Scientist: The target is a DUF192 domain-containing protein from Salibacterium salarium: MKIRKHDGVYISEKIEWGRTIWTRARGLIGKNLDSDAAFILSPCNQIHTWFMKEEIDCVFLNKDNEIVYILSNCPPWRASKKIKNATCVVELPSGKVDEMNIQIGESLFIES

The starting nanobody, numbered sequentially along its chain, is: QVQLVESGGGLVQAGGSLRLSCAASGSTISDLDVGWYRQAPGKQRDFLAVIYFEGSIVYADSVKGRFTISRDNAKNTAYLQMNSLKVEDTAVYYCAAGLWTEDPKHYWGQGTQVTVSS

The two are predicted to dock like this:
């Protein structure tokens, strides 16, 4: 599965899904993200970085996969506020949001 | 207010075993994700293990097979059993916890010294 922007530029080609209750809030605990990896938490509208190894970028999506909130370079041992309209969170390597110019209001496309 | 107090550190010879305790107060330990870190002088703080509130466990590769995390809900205490200790396991060991509510919070203990001698 892959994630791309509307212009066809791919953000990640290695997706993991956190679909169980214990993986949805925890993300990539104890792991490193490869530069082309992503971890998707769904359903999810709030995350924490407890027990994380390094900083990450977090992109919050609504039900239409539109970006409604972004945490850039979020250090370990933080928790986000609850993002009311978010239904999914995409965790990316730290700096990916800036690198790919990912902005609130864009839509992301998740493809098989 | 959640507080974490580590104990059970000390001096041990290489090849030996030690059990660290993390006593929680201010919250029931079964409501917490509880884990262990260590920090040697001049080194970064290293993740060792976590036991989540629902009971699932994750270990760092560096300690898998030698260290065991557990908890005793009746004593409100988490444990780190350390076997086959090496000189390179010498560090300050920290207990850490997360409380997942509508206002998530995290907590750190003050640390307990473990020294492994040859």

All structures and binding outcomes here are computed from a model's assessment of the interface, not measured.

What does S56Y do? The binder's S56, in CDR2, hydrogen-bonds to the target's R26.

Colleague: The mutant ranks about level with the starting design, which remains our template. Tyrosine loses the hydrogen bond and only brushes R26, suggesting that bond contributes little.

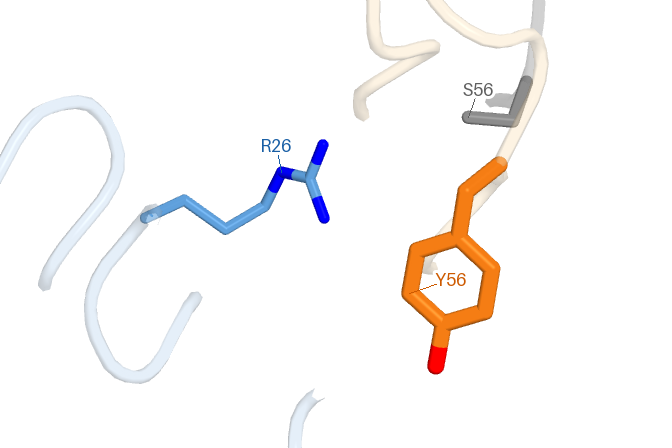
S56Y beside target R26, with the old side chain gray, the new one orange and target residues blue. Dashes in these pictures mark polar contacts in a single prediction; some don't hold up in repeat predictions, and the text doesn't count them.

Scientist: And K105M, in CDR3? The lysine grazes the target's W50.

Colleague: That brings a large predicted loss, and the model cannot place the binder reliably. So light a contact doesn't explain the result. K105 stays.

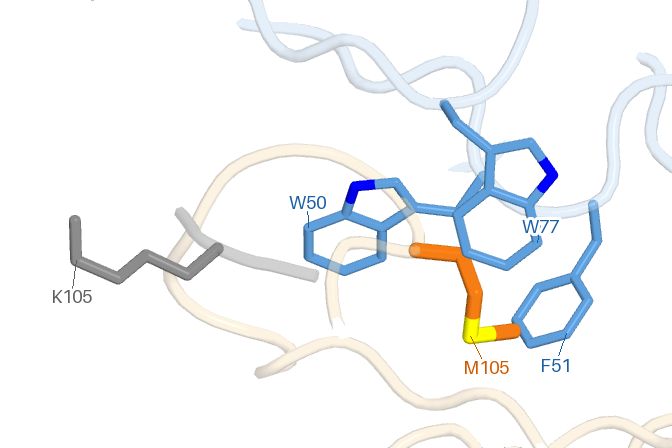
K105M laid onto the template's pose, with target W50, F51 and W77.

Scientist: In CDR2, Y52 lies against the target's R26 and I29. What about Y52V?

Colleague: It ranks higher and becomes the template. Valine rests on the target's helical A25. The binder's D33 gains a hydrogen bond to target W50 and contact with F51, while framework Y37 gains a hydrogen bond to W77. The target's R26 loses its salt bridge with E54 and hydrogen bond with S56, and A25 loses contact with W100. The smaller side chain may let the binder settle closer to the aromatic residues.

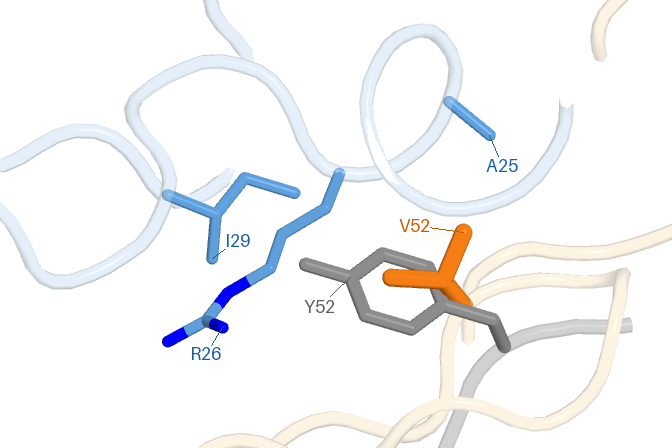
Y52V with target A25, R26 and I29.

Scientist: With that valine against the target's A25, how does V52T fare?

Colleague: The modelled interaction gets weaker, so valine stays. Threonine only skims target A25 and I29. The binder's D33 loses its hydrogen bond to W50, though P104 picks up the target's Q46. Threonine is nearly valine's shape, so its hydroxyl probably suits this nonpolar spot less than a methyl does.

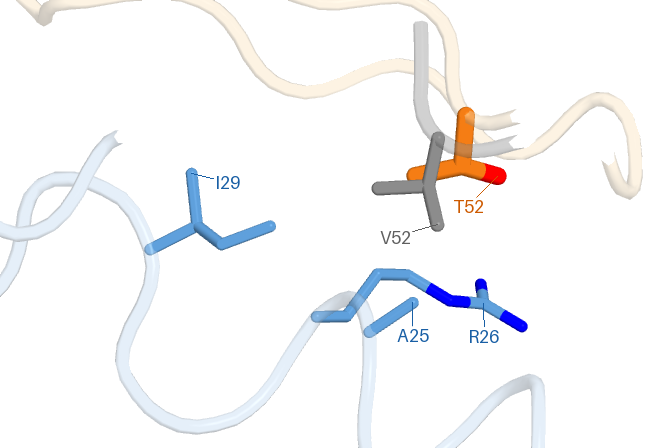
V52T with target A25, R26 and I29.

Scientist: E54, also in CDR2, leans on the target's W22. What happens with E54T?

Colleague: There is a predicted gain, and we carry it forward. Threonine touches both I21 and W22 on the target's helix. Glutamate had already lost its salt bridge, and a short, uncharged side chain plausibly fits that hydrophobic surface better.

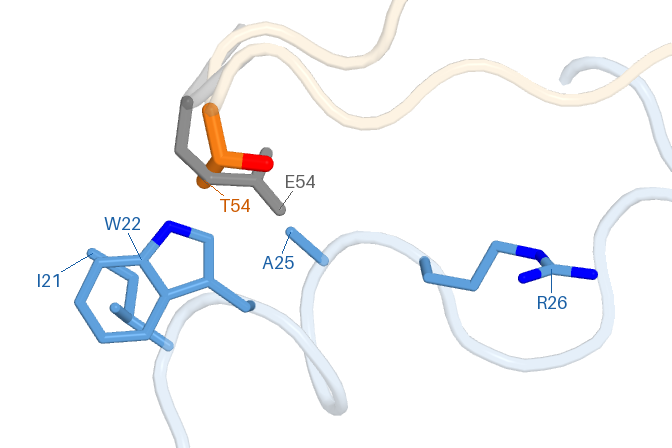
E54T with target I21, W22, A25 and R26.

Scientist: Take A97I, in CDR3. The alanine has only faint contact with target F51 and W77.

Colleague: It is far inferior by the score, with no dependable binding arrangement, so alanine remains. A bulky, branched side chain may distort the base of the loop.

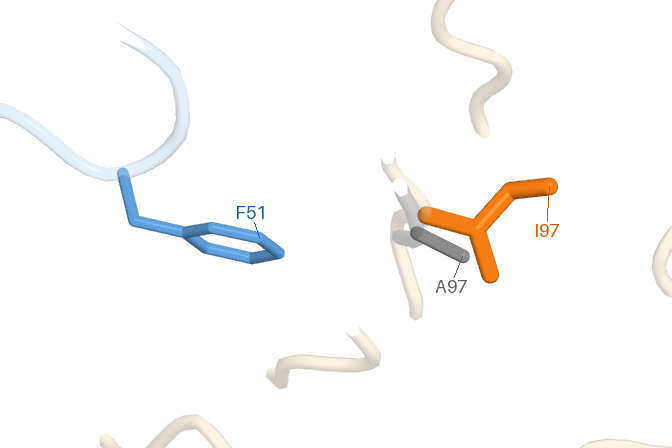
A97I with target F51.

Scientist: Its neighbour A96 sits against the target's F51 and W77. How does A96V compare?

Colleague: It ranks lower and is dropped. Valine meets the same rings, so the contacts don't explain the difference, though the space may be too tight for extra methyl groups.

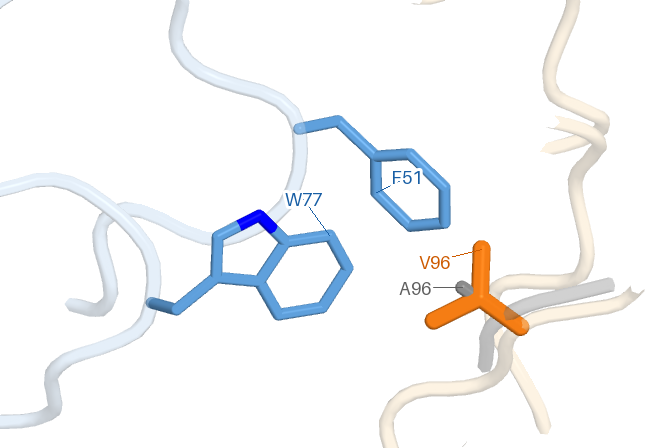
A96V with target F51 and W77.

Scientist: What about G98W? This CDR3 glycine lightly touches the target's W50 and F51.

Colleague: The substitution is predicted to be severely damaging, and the model finds no convincing complex. There may be no room for an indole ring, so we keep glycine.

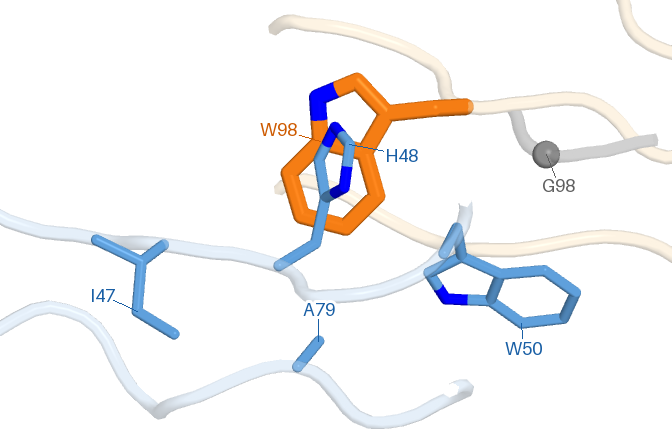
G98W with target I47, H48, W50 and A79.

Scientist: In CDR1, D33 contacts the target's F51. What does D33N give?

Colleague: A large predicted loss, with the binder's placement left uncertain. Asparagine is similar in size, which suggests that aspartate's charge or hydrogen-bonding pattern matters, although contact with F51 cannot explain why. D33 stays.

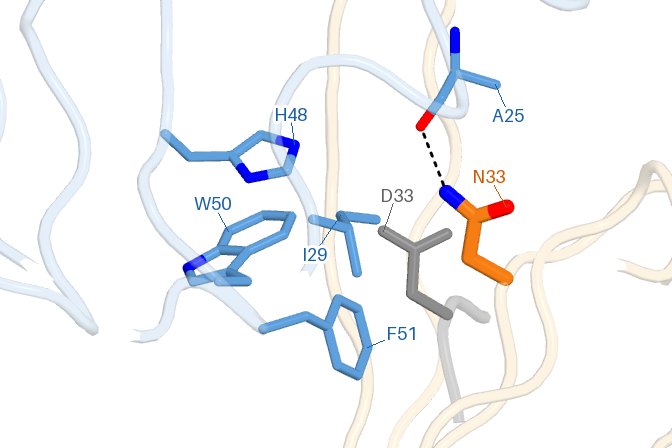
D33N with target A25, I29, H48, W50 and F51.

Scientist: And L99D, where the CDR3 leucine just reaches the target's W50?

Colleague: It is predicted to be tolerated, with no clear change, so the template stands. Aspartate touches W50 just as lightly. This side chain probably contributes little to the interface.

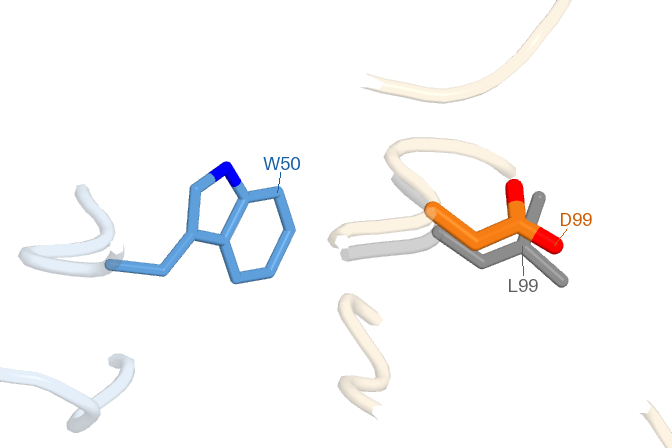
L99D with target W50.

Scientist: The binder's F53, in CDR2, covers target I21 and A25. How does F53I do?

Colleague: The modelled interaction weakens, and we retain phenylalanine. Isoleucine makes no consistent target contact, and the binder's V52 also loses A25. The ring's reach seems to help hold CDR2 against the helix.

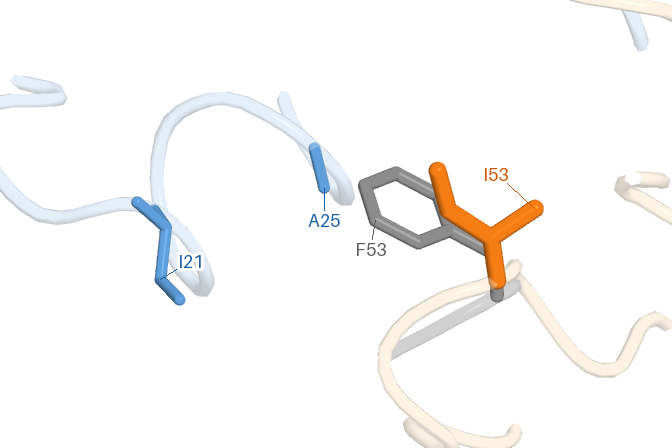
F53I with target I21 and A25.

Scientist: Back at the binder's G98, with its light contact to target W50 and F51, what about G98I?

Colleague: It ranks far lower, with no trustworthy placement, and is discarded. Isoleucine is smaller than tryptophan but apparently still too much for this position.

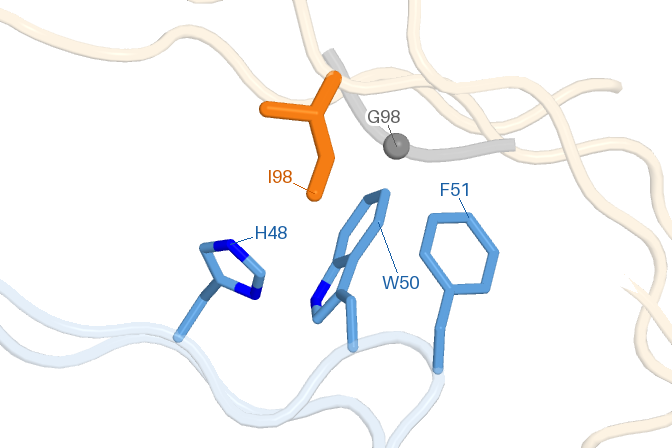
G98I with target H48, W50 and F51.

Scientist: And G98Y, putting a phenol where glycine skirts those same target rings?

Colleague: That mutant is much inferior by the score, and its binding arrangement is unresolved. All three replacements fit the idea that the site lacks space, or needs a backbone shape that glycine allows. G98 remains.

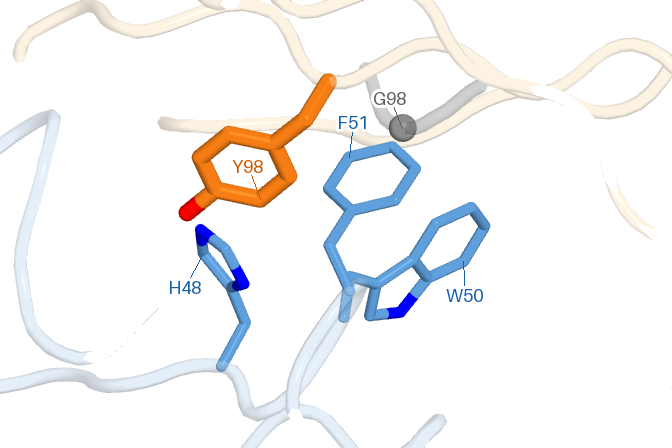
G98Y with target H48, W50 and F51.

Scientist: W100, in CDR3, nestles against the target's Q46, I47, H48 and W50. What does W100F do?

Colleague: It is predicted to be advantageous and joins the template. Phenylalanine keeps the same partners, so the contacts alone don't account for the gain. Perhaps the smaller ring fits this target loop more comfortably.

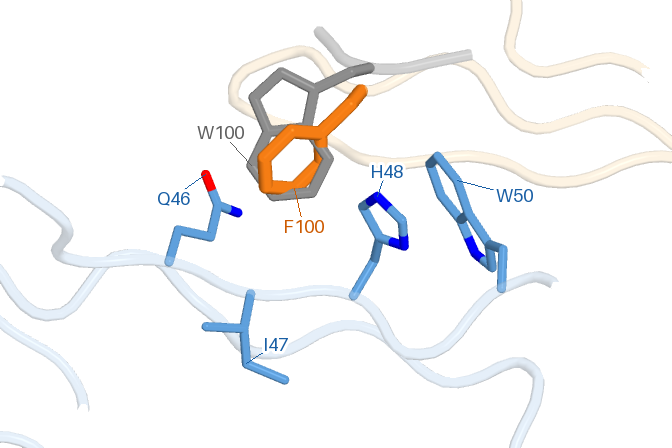
W100F with target Q46, I47, H48 and W50.

Scientist: Further along CDR3, P104 rests on target Q46, W50 and A79. And P104F?

Colleague: The modelled interaction gets much weaker, and no reliable complex emerges. Proline is compact and restrains the backbone, so phenylalanine could both crowd the site and loosen the loop. Proline stays.

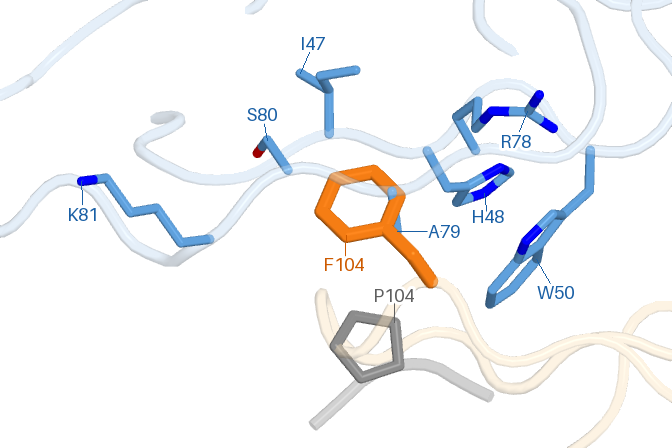
P104F laid onto the template's pose, with target I47, H48, W50, R78, A79, S80 and K81.

Scientist: How about A96R, at the binder's alanine against target F51 and W77?

Colleague: It ranks far lower, so alanine is kept. Arginine touches W77 but loses F51, and the binder's framework W108 loses W77. As with valine, size is a likely problem, here perhaps compounded by placing a charge among aromatic rings.

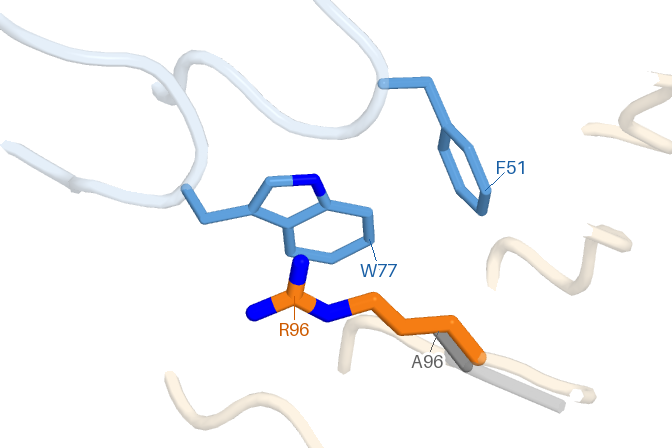
A96R with target F51 and W77.

Scientist: What happens with V52I, where the binder's valine meets target A25?

Colleague: The score is essentially unchanged, and valine stays. Isoleucine keeps A25 and also reaches the target's R26, without a predicted benefit. Both aliphatic residues seem to suit this site better than bulky tyrosine or polar threonine.

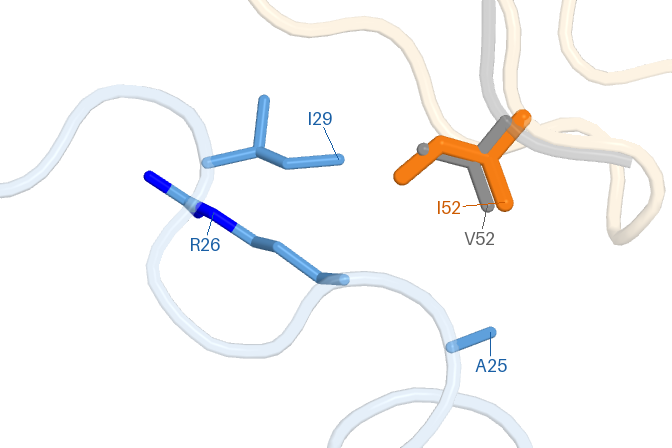
V52I with target A25, R26 and I29.

Scientist: Which design comes out best overall?

Colleague: The one carrying Y52V, E54T and W100F. It ranks far higher than the start, and its interface is predicted with confidence. Its sequence is: QVQLVESGGGLVQAGGSLRLSCAASGSTISDLDVGWYRQAPGKQRDFLAVIVFTGSIVYADSVKGRFTISRDNAKNTAYLQMNSLKVEDTAVYYCAAGLFTEDPKHYWGQGTQVTVSS

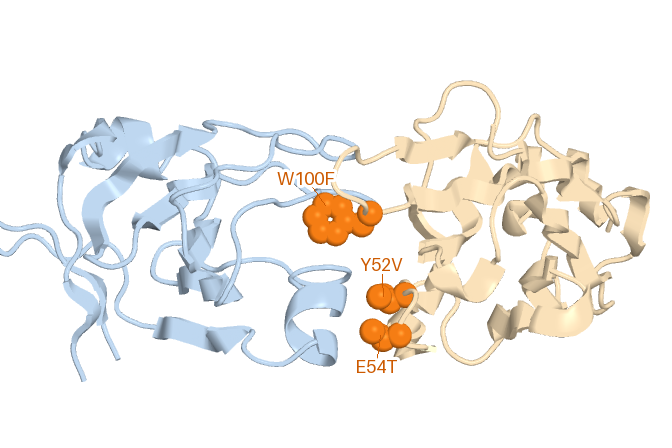
The final complex, with the target pale blue, the binder pale orange and side chains that differ from the start as orange spheres.

Scientist: So what does this target want from a binder?

Colleague: The predictions favor close, largely nonpolar cover of its aromatic loop residues W50, F51 and W77. The binder's D33, Y37, F47, V50 and A96 surround F51. Its Y37, A96, H106 and W108 meet W77, with Y37 adding a hydrogen bond, while F100, P104 and H106 meet W50. At the edge, the binder's E102 makes a backbone hydrogen bond to target Q46 and a salt bridge to K82, though no mutant tests their worth.

Against the target's helix, the predictions favor valine or isoleucine at binder position 52, an aromatic ring at 53 and a short, neutral threonine at 54, with V58 resting on target R26 and I29. In CDR3, they prefer phenylalanine to tryptophan at 100, while 99 tolerates aspartate and 56, in CDR2, tolerates tyrosine.

They argue against enlarging the binder's A96, A97, G98 or P104, and against removing the charge at D33 or K105. Even a residue that hardly contacts the target may be one the modelled complex depends on.